Reshaping an antibody against a Faecousia DNA circularization protein

A surface that mixes charged side chains, small hydrophobic ones and exposed backbone poses a chemical problem: every polar group a binder buries needs a partner to replace the water it loses. Such a site, spanning a helix, strands and loops, lay on the DNA circularization N-terminal domain-containing protein from Faecousia, whose sequence here may represent a single domain.

Target: MQFRNFTWPNEPSSLRVTSRRRTALLEEPGGGWTLQDLGTAARTVTGEGVFFGETAYESLRTLEALLAQGGAGALTLPHVGTLQAVLTELEGEQEPRENFVRYRFTFVEAA

Starting antibody Fv: VH: EVKLVESGGGLVKPGGSLKLSCTASGITLSRTYMSWVRQIPEKRLEWVASIGLFSGPYYPDSVKGRFTISRDNVRNILYLQMSSLRSEDTALYYCARLNAVSYWGQGTLVTVSS VL: DIVMTQAAFSNPVTLGTSASISCRSTKSLLDDDGYNNLYWYLQKPGQSPQLLIYQASIRASGVPDRFSSSGSGTDFTLRISRVEAEDVGVYYCAQFLDALITFGGGTKLEIK

Backbone model:
Amino acid sequence: MQFRNFTWPNEPSSLRVTSRRRTALLEEPGGGWTLQDLGTAARTVTGEGVFFGETAYESLRTLEALLAQGGAGALTLPHVGTLQAVLTELEGEQEPRENFVRYRFTFVEAA
Amino acid sequence: EVKLVESGGGLVKPGGSLKLSCTASGITLSRTYMSWVRQIPEKRLEWVASIGLFSGPYYPDSVKGRFTISRDNVRNILYLQMSSLRSEDTALYYCARLNAVSYWGQGTLVTVSS
Amino acid sequence: DIVMTQAAFSNPVTLGTSASISCRSTKSLLDDDGYNNLYWYLQKPGQSPQLLIYQASIRASGVPDRFSSSGSGTDFTLRISRVEAEDVGVYYCAQFLDALITFGGGTKLEIK
Repeated sequence: MQFRNFTWPNEPSSLRVTSRRRTALLEEPGGGWTLQDLGTAARTVTGEGVFFGETAYESLRTLEALLAQGGAGALTLPHVGTLQAVLTELEGEQEPRENFVRYRFTFVEAA
Repeated sequence: EVKLVESGGGLVKPGGSLKLSCTASGITLSRTYMSWVRQIPEKRLEWVASIGLFSGPYYPDSVKGRFTISRDNVRNILYLQMSSLRSEDTALYYCARLNAVSYWGQGTLVTVSS
Repeated sequence: DIVMTQAAFSNPVTLGTSASISCRSTKSLLDDDGYNNLYWYLQKPGQSPQLLIYQASIRASGVPDRFSSSGSGTDFTLRISRVEAEDVGVYYCAQFLDALITFGGGTKLEIK
């Protein structure tokens, strides 16, 4: 898994891609309905995992710098390919003495 | 729905102090990069502070040493502690998430005059 | 610090015609991945700023396609085709290349 120039040192323990279409349901005066397909919605990619070892803290700091930058970039996912996405949320928890960082992230597909 | 509500603005004398608050809902401040931006009446926007998860805080030279951004993660409140206030600090202060996913509060007015 | 420069006023435009707003930075905003870290905001009268364009070319959600942006490095232009009365306000450019954010002085869109 890669975002911009950052490559995950180990894969996330879970990764969820949510794909949706925008739709509108129009109810008709005489009964019944019409479903309008308004096109694809932005995909959301959520994931969690652990960074560990000597570089665990540096990996989390790199993701935070990308969160602070706040723009779109190339997100490459295993078995899905590459999409343009924005890192919108990052959560990190570390134990200072263990070289062990739990993380969660949210990406939203850019237009 | 994301909502940012600033409070704590008011009238203060030069050299005084004031603490601004931003109460957030629909967004978790401990998971996002947050900023304070001020707008001098009828003039431009000026960024004054940012805070992230582990990095920062960051300030421009105009306020460095006088302003302190902080966060209460339990209550989901962003703060701006201002000290040694000057007349040029008179502005409407916004709590904001900037960049590609952008949210702004309505601002709280700080007036510094004798 | 990266200084962002805008003219205080646009050339006045007639409703339904095009407007252009320029922004210049003292340093290239192009990052190592080839993205320009230039953002455009609109502040309508009595409102908070709203994001129009990010990374010099991508429209924010809900922004009409009559708004577009061009330029790279240090020189950027926001274009508004078919100007509407609701487009009145002040347009700010901002740079987000690093942690130290700077805004331009703002350009007021004037309608004849």

All structures and binding outcomes here were computed, not measured. HC and LC mark the antibody's heavy and light chains, each numbered sequentially, and residues without either label belong to the target. Each design was compared with the reference, the best design up to that point.

The first design put tryptophan in place of HC Tyr33, which lay against Ala68, and valine in place of HC Ala100, which touched Val86 and shared a backbone hydrogen bond with Gly70. Predicted binding was essentially unchanged, and neither swap was kept. Tryptophan additionally reached Glu64 and valine reached Gly71, but the Gly70 bond disappeared, as did one between LC Tyr35 and Gln84. Gains and losses may have cancelled.

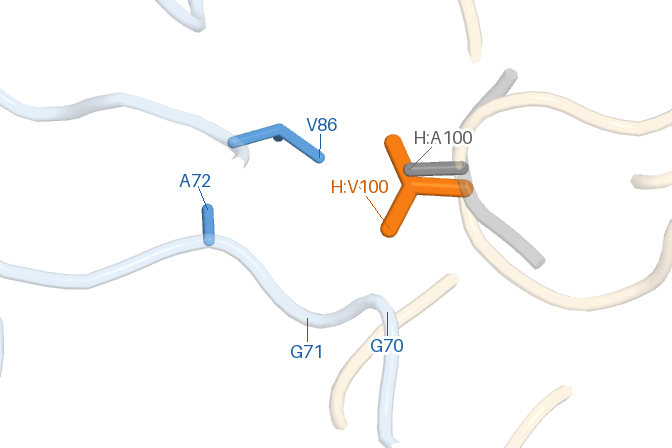
Valine in place of HC Ala100 near Gly70, Gly71 and Val86, with the old side chain gray, the new one orange and target residues blue. Each close-up shows one of several predicted models, with close polar atoms joined by dashes; the description keeps to bonds found in a majority of the models.

Next came glutamate in place of LC Asp33, which formed a salt bridge with Arg4 and a hydrogen bond with Asn5, and isoleucine in place of LC Ala99, which had no stable target contact. This design scored above the start and became the reference. Glutamate kept the salt bridge and bonded to the backbone of Asn5. Isoleucine made no lasting contact, and this comparison could not apportion the credit.

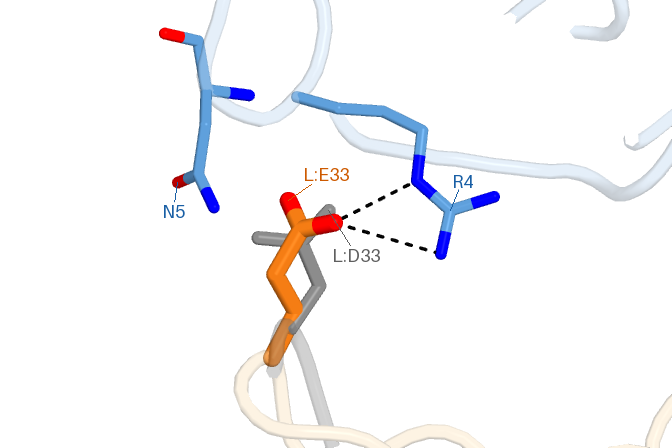
Glutamate in place of LC Asp33, beside Arg4 and Asn5.

HC Ser55 hydrogen-bonded to the helix residue Glu64 through both backbone and side chain. With glycine in its place, predicted affinity was lower. The backbone bond survived, but HC Phe54 also lost touch with Gly92. Serine's hydroxyl probably mattered as a partner for the carboxylate, and glycine may have loosened the loop.

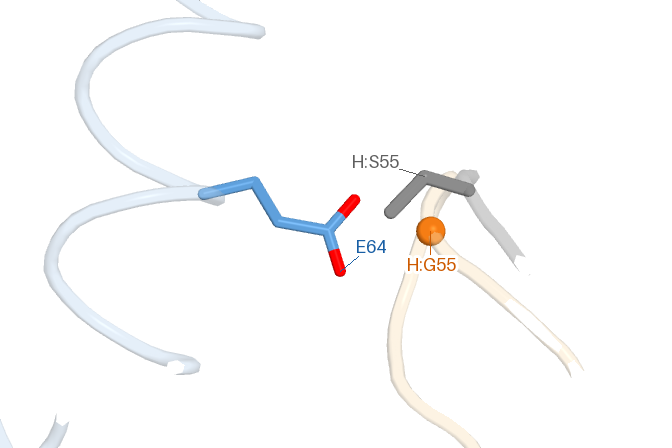
Glycine in place of HC Ser55, beside Glu64.

Another design had lysine in place of HC Phe54, which rested on Leu60, Glu64 and Gly92, and methionine in place of HC Ala100, beside Gly70 and Val86. Predicted binding was sharply reduced, and the antibody could not be placed reliably. Trading an aromatic ring for a charge could have spoiled the packing, or methionine could have been too long.

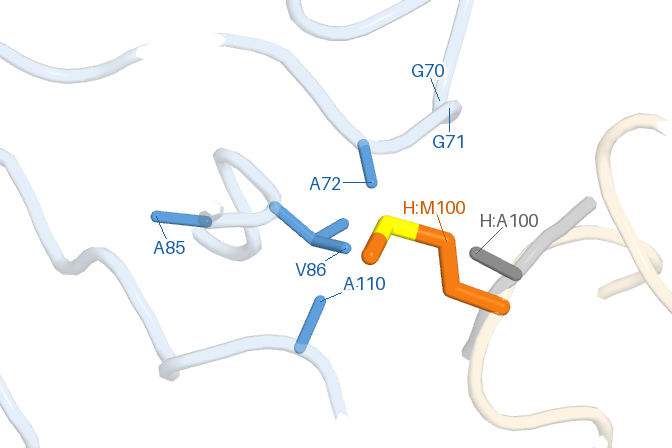
Methionine in place of HC Ala100, overlaid on the reference pose near Gly70 and Val86.

Tyrosine in place of LC Glu33, the partner of Arg4, was combined with asparagine in place of LC Gln55, which touched Gly71 and bonded to the Ala72 backbone. The pair scored far below the reference, with no dependable pose. Tyrosine could not form a salt bridge, and the shorter amide might have fallen short of Ala72.

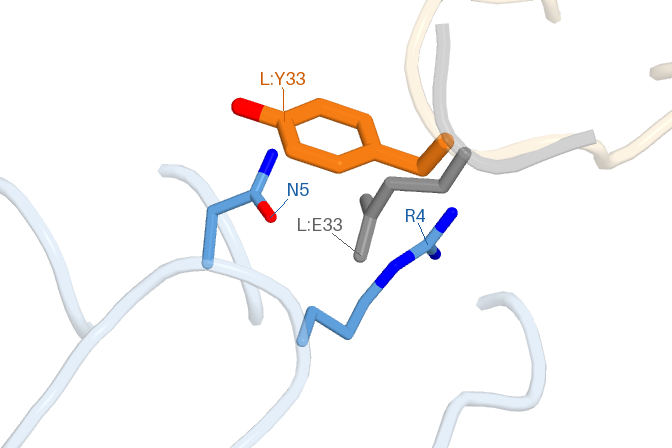
Tyrosine in place of LC Glu33, overlaid on the reference pose near Arg4 and Asn5.

Aspartate then returned in place of LC Glu33, against Arg4 and Asn5. Predicted affinity stayed about level, and glutamate was retained. Both acids bridged to Arg4, so length seemed to matter little. By inference, the earlier gain owed more to LC Ile99, although its contacts did not explain why.

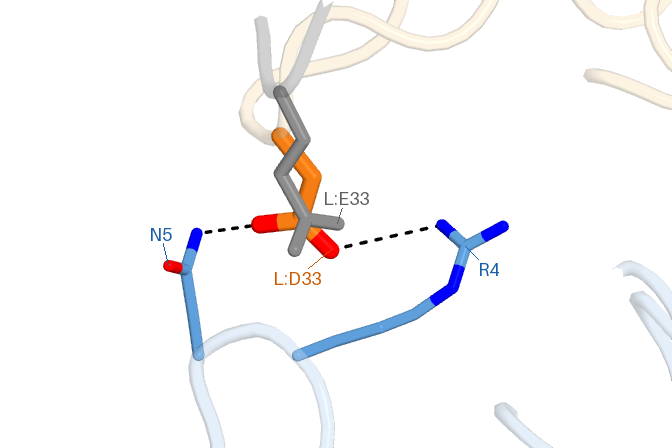
Aspartate in place of LC Glu33, beside Arg4 and Asn5.

Threonine went in place of HC Ser55, the partner of Glu64, and glycine in place of HC Asn99, which touched Gly70 and bonded to the Ala68 backbone. Together they were predicted to diminish binding greatly, and no clear arrangement emerged. Threonine kept a hydroxyl but added a potentially crowding methyl, while glycine removed a hydrogen-bonding amide. Either could have been responsible.

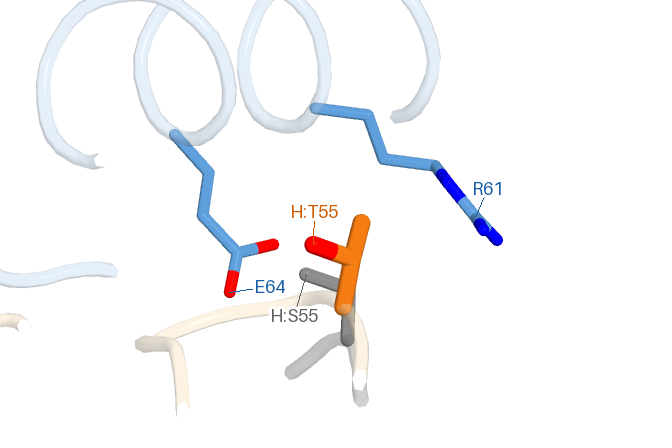
Threonine in place of HC Ser55, overlaid on the reference pose near Arg61 and Glu64.

A single swap put arginine in place of LC Glu33, opposite Arg4. Predicted affinity was much lower, and the pose became uncertain. The likely cause was that an attractive ion pair had given way to neighboring positive charges.

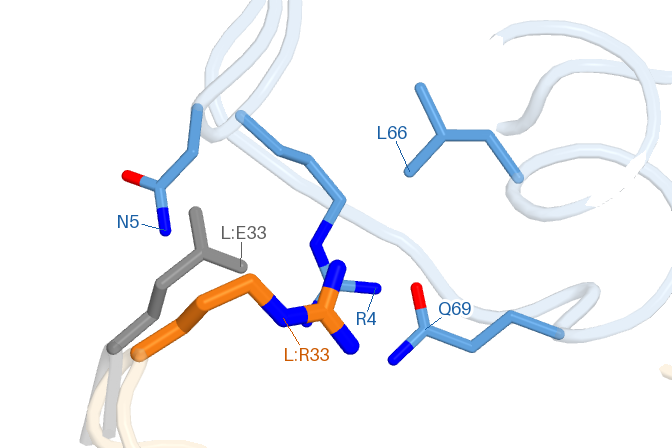
Arginine in place of LC Glu33, overlaid on the reference pose near Arg4 and Asn5.

Tryptophan in place of HC Tyr33, over Ala68, was now paired with arginine in place of HC Ser55, at Glu64. The design scored below the reference. The antibody adopted a different pose, with tryptophan on Pro96 and arginine bridging to Glu95, close to the like-charged Arg102. Since tryptophan had been tolerated earlier, arginine was the likelier cause, perhaps too large for serine's niche.

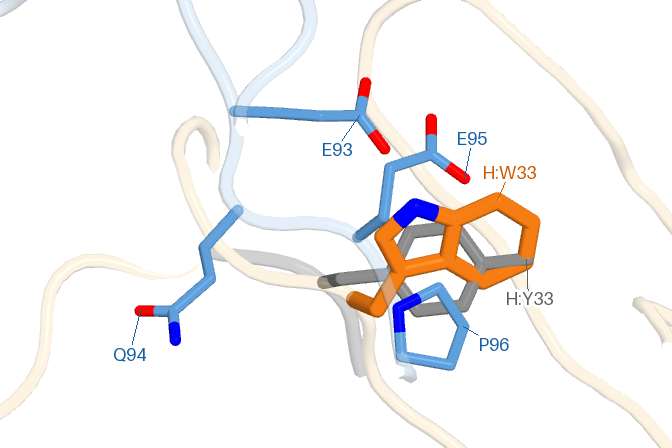
Tryptophan in place of HC Tyr33 near Glu95 and Pro96, with the previous binder overlaid on the new pose.

The following design carried glutamate in place of HC Ser55, again at Glu64, and tryptophan in place of LC Tyr35, which lay on Arg4 and Gly73. Predicted binding fell steeply, leaving no trustworthy pose. Repulsion between the glutamates was plausible, though the larger ring might also have fitted poorly.

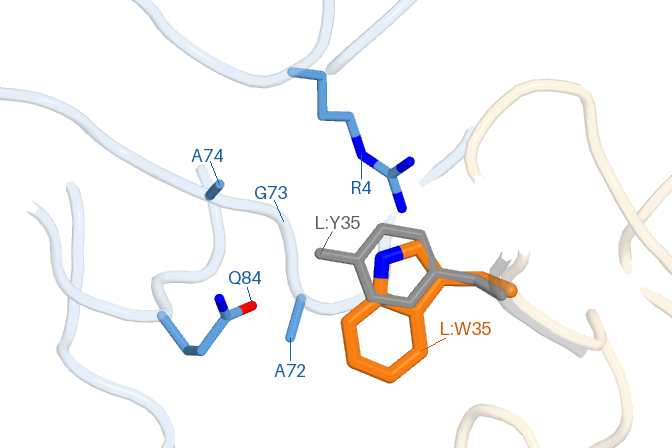
Tryptophan in place of LC Tyr35, near Arg4, Gly73 and Gln84.

HC Gly52 only grazed Glu64, and LC Tyr39 only grazed Gly70 and Gly71. With proline in place of the former and aspartate in place of the latter, the design scored far below the reference and its placement was unresolved. Proline may have distorted the loop facing Glu64, or aspartate may have been buried without a partner.

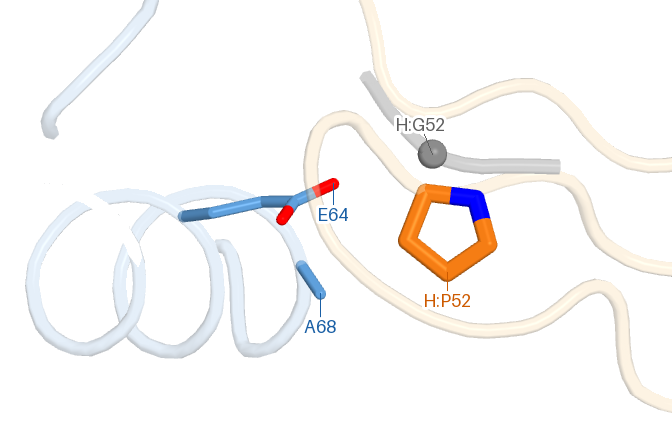
Proline in place of HC Gly52, overlaid on the reference pose near Glu64 and Ala68.

Glutamate in place of HC Tyr33, on Ala68, came with methionine in place of HC Ser55, bonded to Glu64. Predicted affinity was far lower, with no convincing complex. One swap would have brought negative charge to a nonpolar spot near Glu64, and the other removed that residue's hydroxyl partner, so both were suspect.

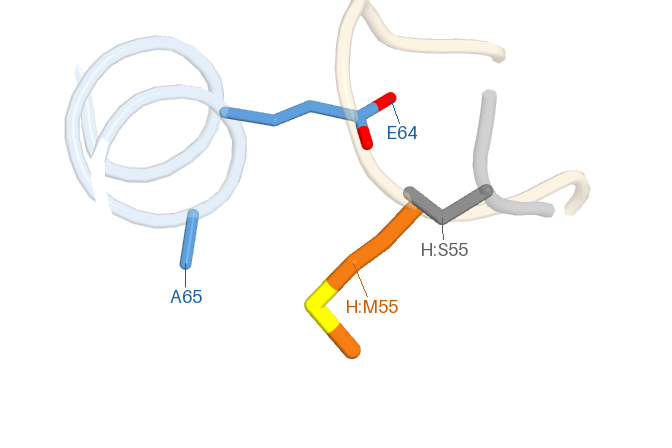
Methionine in place of HC Ser55, overlaid on the reference pose near Glu64 and Ala65.

HC Arg31 lay along a strand, touching Glu89, bonding backbone to backbone with Leu90 and forming a salt bridge with Glu91. Aspartate in its place was predicted to diminish binding severely, and no pose could be trusted. The flanking glutamates probably repelled the new acid.

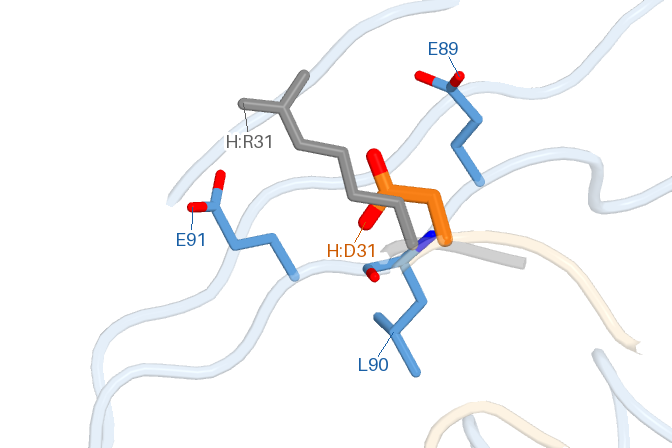
Aspartate in place of HC Arg31, overlaid on the reference pose near Glu89, Leu90 and Glu91.

Isoleucine then went in place of HC Tyr33, on Ala68, and tryptophan in place of LC Tyr39, at the fringe of Gly70 and Gly71. Predicted binding was improved, and both swaps entered the reference. Isoleucine reached Leu67 as well as Ala68, and tryptophan settled against the glycines, whose bare backbone suits a flat ring. HC Thr32 gained a bond to the Thr88 backbone as HC Arg97 lost one, and HC Val101 met Val108. Closer nonpolar packing probably helped, though neither swap was tested alone.

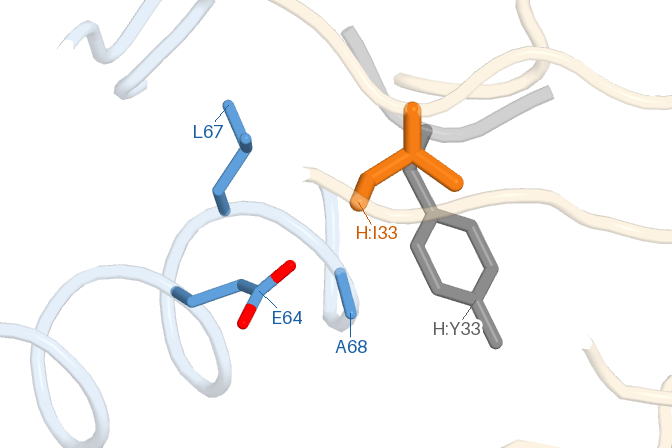
Isoleucine in place of HC Tyr33, near Glu64, Leu67 and Ala68.

Histidine was tried in place of LC Phe96, which brushed Gln69. The swap was predicted to boost binding and was carried forward. Histidine had no persistent target contact, but HC Leu53 now touched Leu67, HC Phe54 touched Leu90, and HC Asn99 bonded to the Leu87 backbone. The benefit seemed indirect, perhaps arising from how the heavy-chain loops were seated.

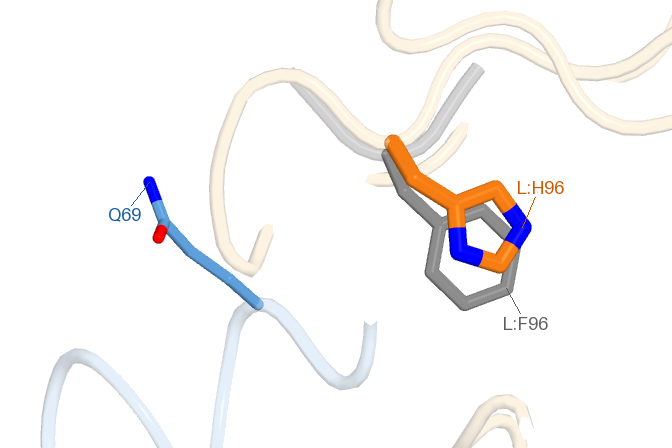
Histidine in place of LC Phe96, near Gln69.

Alanine in place of HC Ser30, in faint contact with Leu90, accompanied leucine in place of LC Tyr54, a framework residue lying on Ala72. Predicted binding was greatly reduced. Leucine only skimmed Gly71 and Ala72, and the bond from HC Asn99 to Leu87 vanished, although LC Tyr35 and LC Ile99 gained contacts. Losing the ring may have cost most, but the contacts hardly accounted for so large a drop.

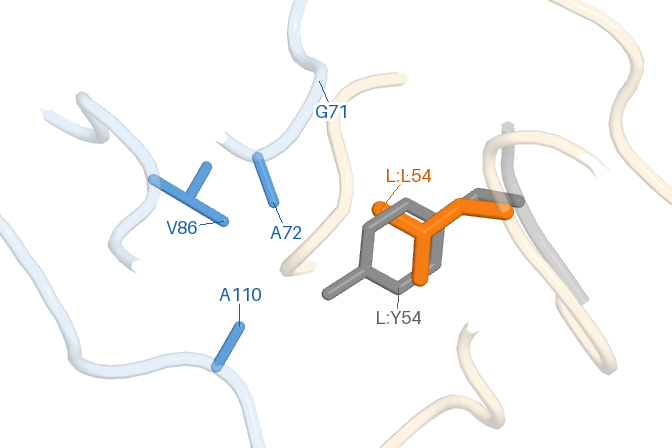
Leucine in place of LC Tyr54, near Gly71 and Ala72.

Leucine went in place of both HC Thr32, bonded to the Thr88 backbone, and LC Glu33, paired with Arg4. This design scored below the reference. HC Leu32 touched Glu89, and LC Leu33 still lay against Arg4 and Asn5, but the polar bonds at both positions were gone. Nonpolar contact apparently could not replace them, even with HC Arg97 returning to Thr88.

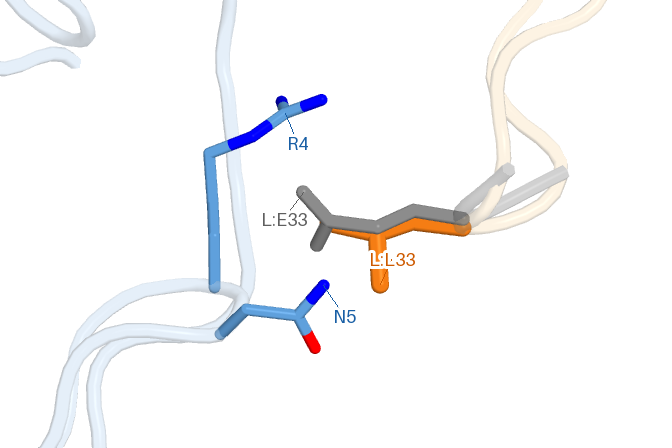
Leucine in place of LC Glu33, beside Arg4 and Asn5.

The best design therefore carried HC Ile33 with LC Glu33, LC Trp39, LC His96 and LC Ile99. It scored far above the start, and its interface was modelled with confidence.

Final sequence: VH: EVKLVESGGGLVKPGGSLKLSCTASGITLSRTIMSWVRQIPEKRLEWVASIGLFSGPYYPDSVKGRFTISRDNVRNILYLQMSSLRSEDTALYYCARLNAVSYWGQGTLVTVSS VL: DIVMTQAAFSNPVTLGTSASISCRSTKSLLDDEGYNNLWWYLQKPGQSPQLLIYQASIRASGVPDRFSSSGSGTDFTLRISRVEAEDVGVYYCAQHLDILITFGGGTKLEIK

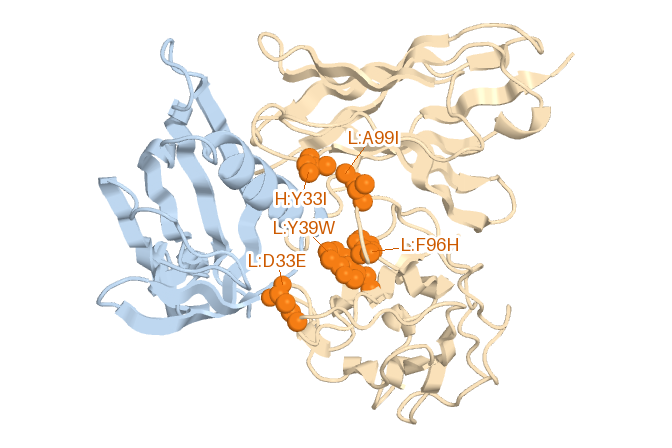
The final complex, with the target pale blue, the binder pale orange and side chains that differ from the start shown as orange spheres.

The predictions favored complementary charges at this site: HC Arg31 against Glu89 and Glu91, and either acid at LC position 33, alongside LC Asp31, against Arg4. At Glu64 they favored the small hydroxyl of HC Ser55, as every design replacing it scored lower. Between these anchors, the preferred design placed hydrophobic HC Ile33, HC Leu53 and HC Phe54 on the helix, and aromatic LC Trp39 and LC Tyr54 on the loop from Gly70 to Ala72. HC Thr32, HC Asn99, HC Ala100 and LC Gln55 bonded to exposed backbone, while LC His96 and LC Ile99 seemed to help indirectly. The clearest things to avoid were reversing either charge pair and removing the serine hydroxyl. Paired swaps also cautioned, less decisively, against bulk at HC position 55, proline at HC position 52, acids on the nonpolar patches, and loss of the rings at HC Phe54 and LC Tyr54.